Engineer: The target is a cyclophilin-like fold protein from Saprospira: MQFQLVNERFMLHGRLFDNAWANALSQELPLKQLLVEDYAGCEKIMRRPKKLQSAQALGGHAARAGELCYYAPWGNLCLFYKDFRYADGLLLLGQVHEPAQSWSSIDDIYFDFQLIH

The starting nanobody, numbered sequentially along its chain, is: QVQLQESGGGLVQPGGSLTLSCAASGYDDDILATGWFRQAPGKENEGVAAITLDGDFTTYADSVKGRFTISRDNAKDTVYLRMNSLKPEDTAIYYCASTDERGRRMFDPNYWGQGTQVTVSS

Predicted structure:
């Protein structure tokens, strides 16, 4: 499944992988007016009021720059622009296609997160 | 101000059990998780176990999985670490620690207790 993060200033493209957690997110899309915040100089976070639900067991992941992840303990989406160490409860959902340098400066900006085609 | 007070440490024989308690006060809305860290002589501080404030997620170091259990009592603002099948390698100062929004993950604490000694020896 392909997605975009879009507002008046930015349009980012990516894909969701075929796994249960990514599919659970896709069923919540579109998400309108989603605040994207910089977090700890390594990732962008998008906080959600409701945690995702899936029957797939939780695991962990060591994120790479460009990856979209879900951090189950906090219930937020994480878009990494730098590599990150393994974290239990960090789940790989997909990736953004644009180079991280084109969006790593984003902070406190609202986006629509939506599937395309 | 967040304050954390550990209790329950002591001397125990190999194979024995202890339960550590961490009483918390001064919590604000920013606290997301509480857990336990330990530091053995000559070793780096390591995360042992952590639990989210709402109790829906727990994580453990591989070295303690199946032997240690973290839990919380919301009514008392207390987090427990039940330690079973203790080994001499578990000898350390155990610290309660809490993570707020500034922490990236559950093992990135911002607030620390004073520590309680656990010694496992015959």
């Amino acid at each position: 499944m392909q997605f975009q993060l879009v507002n008046e200033r930015f349009m980012l493209h990516g894909r969701l992988f075929d796994n249960a957690w990514a599919n659970a997110l896709s069923q919540e899309l579109p998400l309108k007016q989603l605040l994207v915040e910089d977090y700890a100089g390594c990732e962008k976070i998008m906080r959600r009021p409701k945690k995702l639900q899936s029957a797939q067991a939780l695991g962990g992941h060591a994120a790479r720059a460009g990856e979209l992840c879900y951090y189950a303990p906090w219930g937020n989406l994480c878009l990494f622009y730098k590599d990150f160490r393994y974290a239990d409860g960090l789940l790989l959902l997909g990736q953004v296609h644009e180079p991280a340098q084109s969006w790593s400066s984003i902070d406190d900006i609202y986006f629509d997160f939506q599937l395309i085609h | 101000q967040v304050q954390l007070q550990e209790s329950g440490g002591g001397l125990v024989q190999p194979g024995g059990s202890l339960t550590l308690s961490c009483a918390a006060s001064g919590y604000d809305d920013d606290i997301l998780a509480t857990g336990w860290f330990r530091q053995a002589p000559g070793k780096e501080n390591e995360g042992v176990a952590a639990i989210t404030l709402d109790g829906d997620f727990t994580t453990y170091a591989d070295s303690v999985k199946g032997r240690f259990t973290i839990s919380r009592d919301n009514a008392k603002d207390t987090v427990y670490l039940r330690m079973n099948s203790l080994k001499p390698e578990d000898t350390a100062i155990y610290y309660c620690a809490s993570t707020d929004e500034r922490g990236r993950r559950m093992f990135d604490p911002n607030y620390w207790g004073q520590g309680t000694q656990v010694t496992v020896s015959s």

Analyst: Every structure and outcome we discuss is a prediction, with no binding measurements behind it.

Engineer: The first round makes L32I and R102E in the binder. L32, in CDR1, rests against the target's W74, while R102, in CDR3, just grazes its Y39. What happens?

Analyst: The variant ranks lower, so the starting design stays. It has no reliable predicted pose, and either the altered branching or the reversed charge could be responsible.

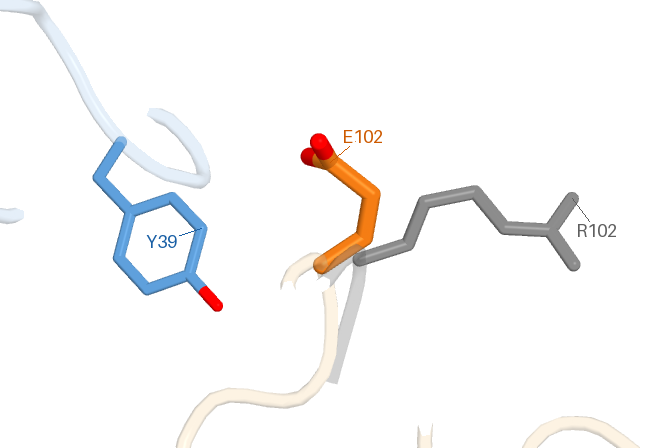
R102E is overlaid on the earlier pose near target Y39, with the old side chain gray, the new one orange and target residues blue. Only one of the repeated predictions is pictured each time, with dashes for its possible hydrogen bonds; only those that persist from model to model count as bonds in the text.

Engineer: What about D108E in CDR3? The aspartate forms a salt bridge with the target's R85.

Analyst: It ranks about the same and is not kept. Glutamate makes the same bridge, which suggests that the pairing can accommodate an extra methylene group.

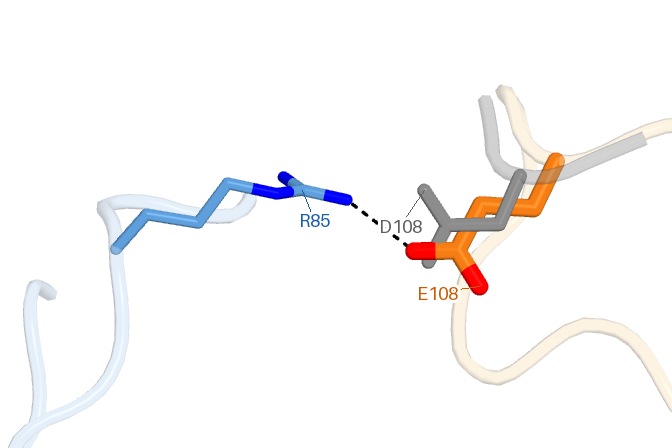
D108E is shown with target R85.

Engineer: Next come D54A, D56Y and R104M. Both CDR2 aspartates pair with target K51. R104 lies against the target's Y39, A40, C42 and F84, with a salt bridge to E43 and a backbone hydrogen bond to W74.

Analyst: That combination ranks far lower and is dropped. Its placement is uncertain. Removing charge pairs from both loops may be costly, but their effects cannot be separated.

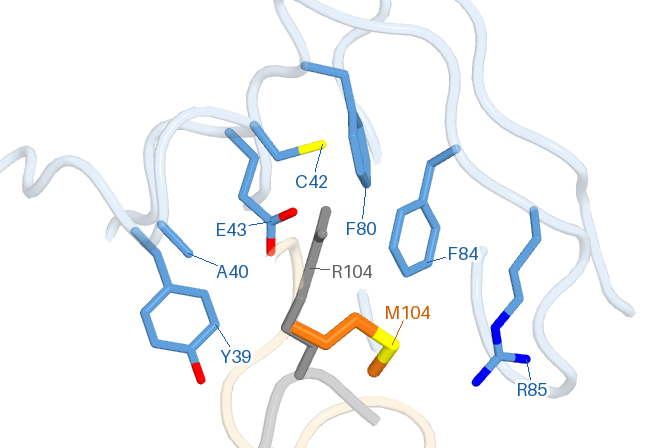
R104M is shown among target residues including Y39, E43 and F84.

Engineer: And D56W alone, replacing one of the acids paired with target K51?

Analyst: The ranking is essentially unchanged, so D56 stays. Tryptophan lies against the target's K51, L58, A72 and P73, while the binder's D54 also loses its salt bridge. Added nonpolar contact may roughly offset the lost charge pairing.

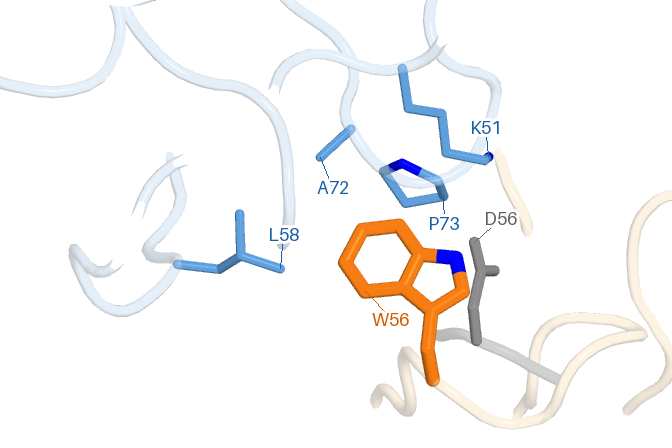
D56W is shown with target K51, L58, A72 and P73.

Engineer: How do L32M, T52I and M106W fare? L32 touches target W74, and T52, in CDR2, touches target P73. M106, in CDR3, touches both and makes a backbone hydrogen bond to target Y71.

Analyst: They rank far lower and are discarded. No dependable pose emerges. Larger side chains at 52 and 106 might crowd the target's P73 and W74, though no single change can be blamed.

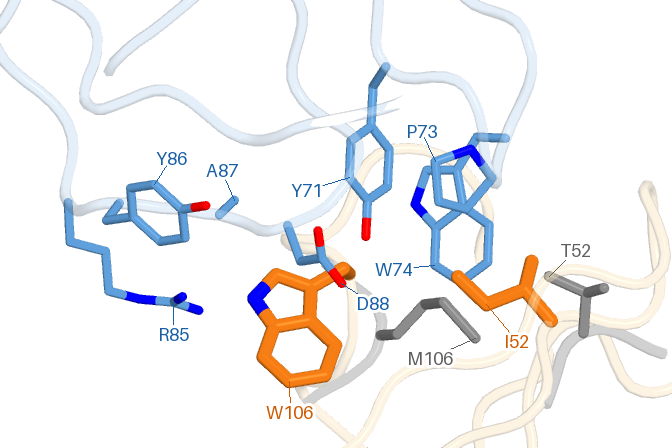
M106W and T52I are overlaid on the earlier pose near target Y71, P73 and W74.

Engineer: Then there is A33T in CDR1, where alanine sits against the target's W74.

Analyst: This change alone ranks far lower, so alanine remains. The new contacts are uncertain, but threonine adds a branch and a hydroxyl close to the backbone. The likely reading is that the space beside the target's indole ring suits little more than a methyl group.

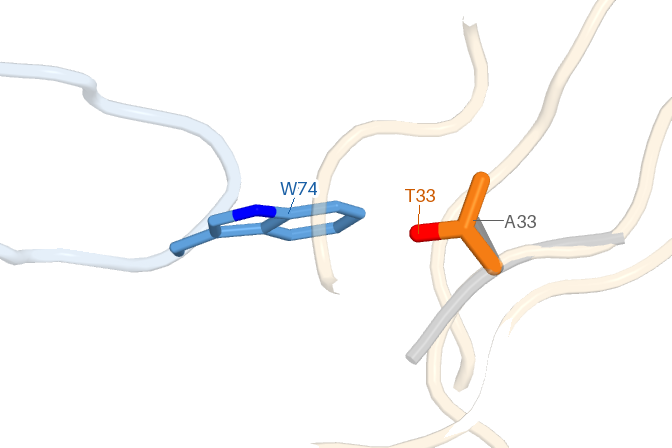
A33T is overlaid on the earlier pose beside target W74.

Engineer: What of R105Y with M106L? R105 forms a salt bridge with the target's E43 and touches its Y71, F84 and A87. M106 meets target P73 and W74, with its backbone bonded to Y71.

Analyst: The pair ranks lower and is set aside. Without a trustworthy pose, the cost could lie in the lost charge, in leucine's forked shape, or in both.

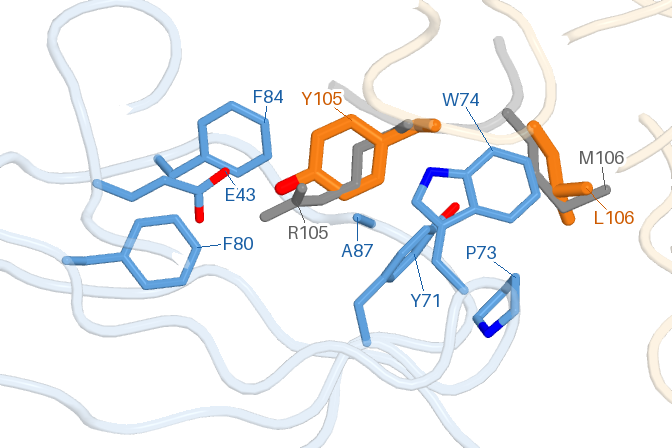
R105Y and M106L are shown with target residues including E43, Y71, W74 and F84.

Engineer: Now L32I comes with T52S, at the positions touching target W74 and P73 respectively.

Analyst: The result ranks far lower, and neither change is kept. The binder cannot be placed with confidence. Isoleucine moves a branch and serine removes a methyl group, so this patch may be sensitive even to changes that look conservative.

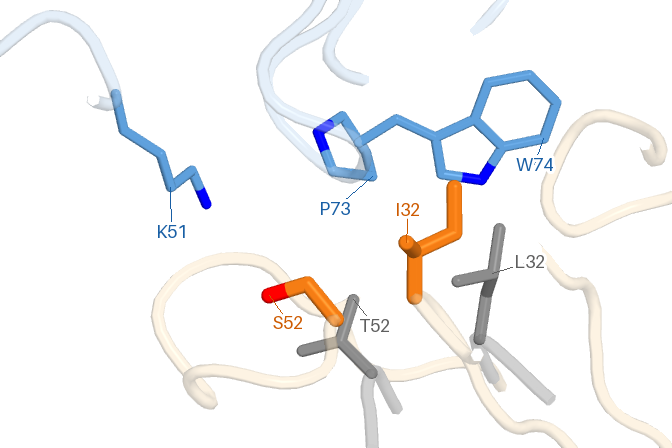
T52S and L32I are shown with target K51, P73 and W74.

Engineer: How about D54K with M106L? D54 pairs with target K51, and M106 contacts target Y71, P73 and W74.

Analyst: It ranks lower, leaving the starting design in place. The pose is unresolved. A lysine facing the target's K51 could be repelled, but the leucine, also present in an earlier pair that ranks lower, may contribute.

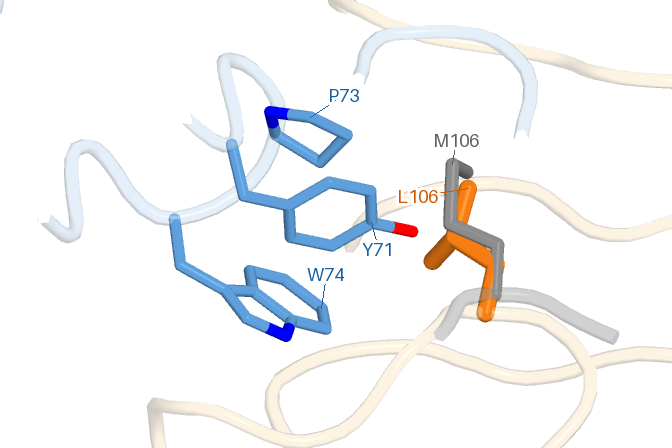
M106L is shown with target Y71, P73 and W74.

Engineer: The next round combines L32P and R104F. L32 leans on target W74, while R104 bonds to target E43 and W74 and lies along Y39, A40, C42 and F84.

Analyst: This ranks far lower and goes no further. There are no reliable contacts to interpret. Proline could distort CDR1 by restricting its backbone, and a rigid phenyl ring may fit poorly where a flexible arginine sits.

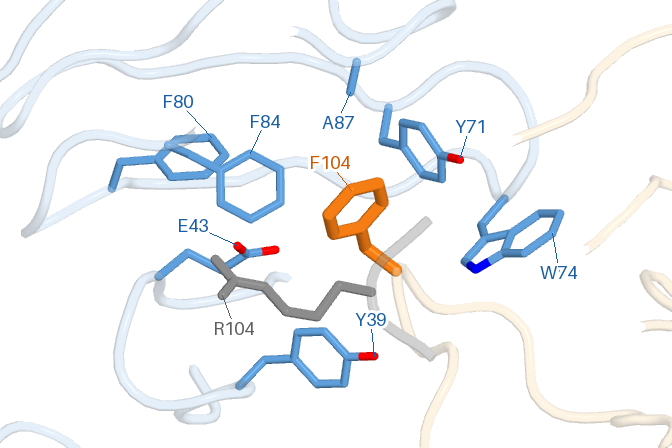
R104F is shown among target residues including Y39, E43, W74 and F84.

Engineer: What does T52M do by itself? The threonine sits against target P73.

Analyst: Methionine ranks lower, so T52 stays. The prediction settles on no clear pose. A long, flexible chain may be a poor substitute for compact threonine against the proline ring. The isoleucine and serine variants agree with a preference for threonine, though both carry other changes.

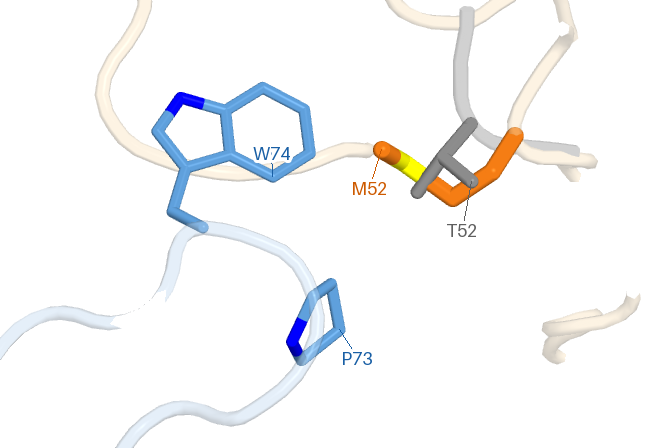
T52M is shown with target P73 and W74.

Engineer: And M106I by itself? Methionine touches target P73 and W74 and has the backbone hydrogen bond to Y71.

Analyst: It ranks higher and becomes the best design so far. Isoleucine keeps the bond to target Y71 and the contact with W74, but loses P73. The contacts alone do not explain the gain. Perhaps a side chain branched next to the backbone steadies the loop in a way that methionine, leucine and tryptophan do not.

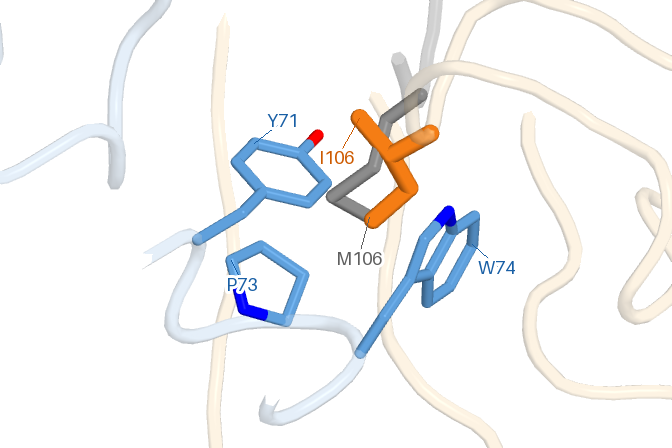
M106I is shown with target Y71, P73 and W74.

Engineer: On that design come R104G and R105Y. Here R104 makes backbone hydrogen bonds to the target's Y39 and W74, bonds to the A40 backbone, and touches Y39, A40 and F84. R105 pairs with target E43 and rests on Y71 and F84.

Analyst: Together they rank higher, and both are carried forward. G104 retains the backbone bonds to target Y39 and W74. Y105 hydrogen-bonds to target E43 and lies against E43, Y71, F84 and A87.

Tyrosine plausibly suits this site by offering a ring to the aromatic residues and a hydroxyl to the acid, while glycine may give it room. Neither gets sole credit, and R105Y ranks lower when its neighbors are R104 and L106, so context seems to matter.

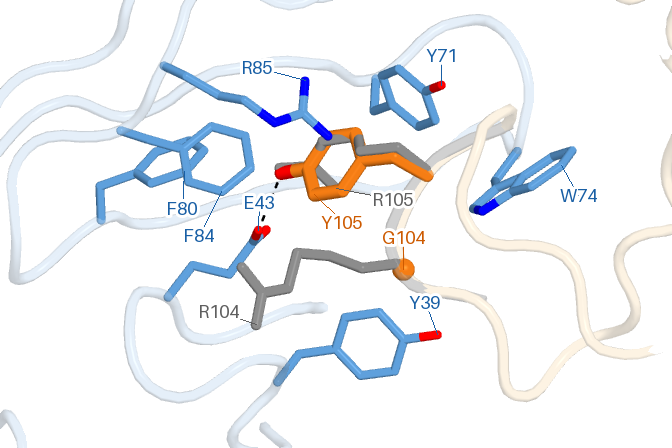
R105Y and R104G are shown with target residues including Y39, E43, Y71 and F84.

Engineer: Next are D56N and G103R. D56 has its salt bridge to target K51, and G103 makes a backbone hydrogen bond to target W74.

Analyst: The variant ranks about level with the best design so far and is not adopted. N56 has no lasting target contact, while R103 keeps the backbone bond. The binder's T52 and Y105 also lose touch with target P73 and A87 respectively. Position 103 may be tolerant because it bonds through its backbone, though the contacts do not explain why the losses cost so little.

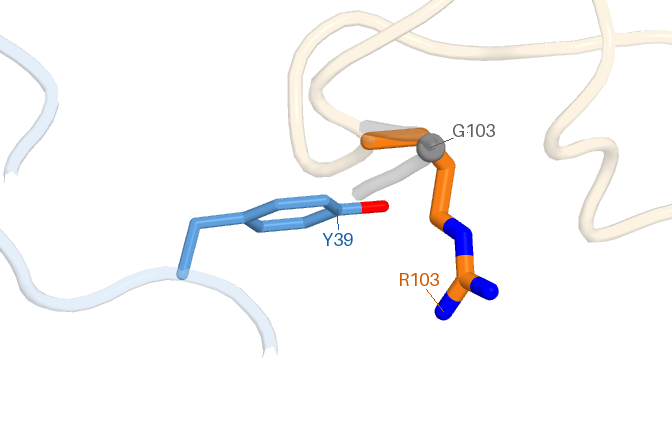
G103R is shown near target Y39.

Engineer: What about G104H? The glycine's backbone bonds to target Y39 and W74.

Analyst: Histidine ranks lower, so glycine stays. It preserves both backbone bonds, touches target Y39 and E43, and adds a hydrogen bond to E43. Those extra contacts do not account for the drop. It may strain the loop or compete with the binder's Y105 for the same acid.

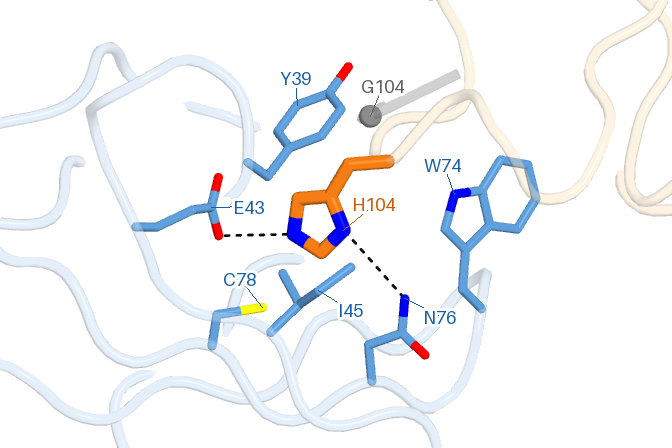
G104H is shown with target residues including Y39, E43 and W74.

Engineer: How do D54Q, G103S and D108E fare together? D54 pairs with target K51, G103 bonds through its backbone to target W74, and D108 now only brushes target R85.

Analyst: They rank higher, giving a new best design so far. Q54 makes no persistent contact, S103 keeps the backbone bond, and E108 forms a salt bridge with target R85 and a hydrogen bond to Y39. Glutamate's longer reach may help in the remodelled CDR3. However, D108E alone makes no clear difference to the starting design, and its share here is not isolated.

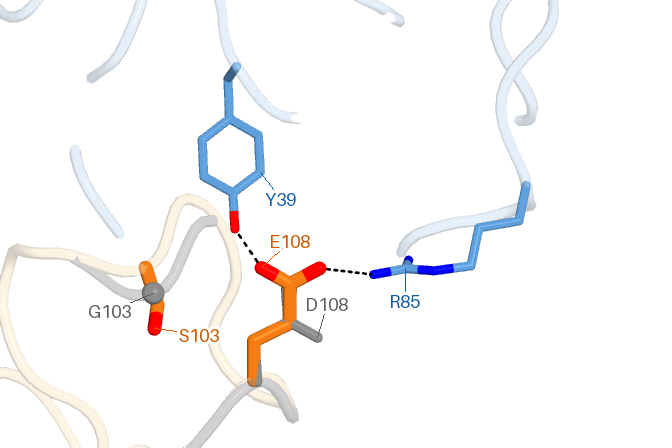
D108E and G103S are shown with target Y39 and R85.

Engineer: Now CDR2 gets F57W, T58N and T59F. F57 lies against the target's L58, P73, D88 and G89. T58 grazes target D88, and T59 both touches and hydrogen-bonds to it.

Analyst: That set ranks far lower and is not kept. W57 contacts target L58, A72 and P73, N58 has no stable contact, and F59 takes over the patch that F57 occupied. The hydrogen bond to target D88 is gone. Covering an acid with a nonpolar ring while displacing the original aromatic contact could explain the fall.

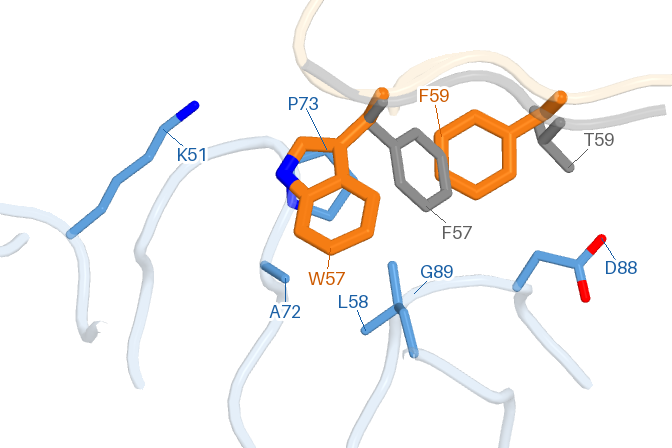
F57W and T59F are shown with target residues including L58, P73, D88 and G89.

Engineer: Which design is best overall?

Analyst: The one carrying D54Q, G103S, R104G, R105Y, M106I and D108E. It ranks far higher than the start, and its interface is confidently predicted. Its sequence is: QVQLQESGGGLVQPGGSLTLSCAASGYDDDILATGWFRQAPGKENEGVAAITLQGDFTTYADSVKGRFTISRDNAKDTVYLRMNSLKPEDTAIYYCASTDERSGYIFEPNYWGQGTQVTVSS

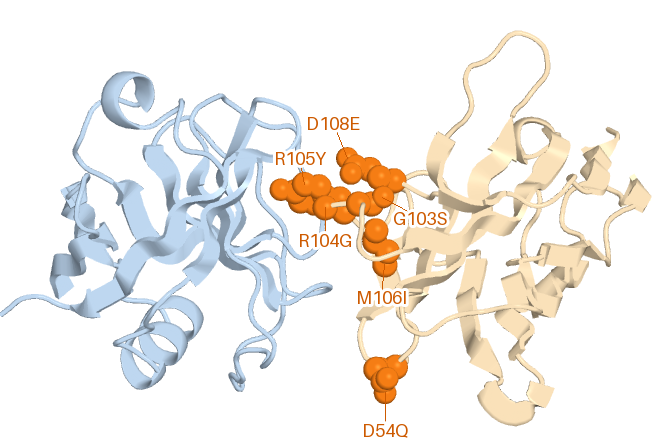
The final complex is shown with the target pale blue, the binder pale orange and the side chains that differ from the start as orange spheres.

Engineer: What does this target want from a binder?

Analyst: The predictions favor a CDR3 whose backbone hydrogen-bonds to the target's Y39, Y71 and W74 through positions 103, 104 and 106. Position 103 accepts varied side chains. Glycine is favored at 104, together with a tyrosine at 105 that meets target E43 and the surrounding aromatic rings. Isoleucine suits 106, against target W74, and glutamate at 108 reaches target R85 and Y39.

Around the target's P73 and W74, they favor keeping the binder's L32, A33 and T52, with the clearest evidence for the small residues at 33 and 52. The binder's T99 also touches W74 but is untested. In CDR2, the favored design retains phenylalanine at 57 and a hydrogen-bonding threonine at 59. D56 still pairs with target K51, although the salt bridges to that lysine appear replaceable.

The predictions argue against extra bulk at 33 and 52, rings at 104, and enlarging 57 and 59 together. On this surface, a close fit appears to matter more than additional contacts.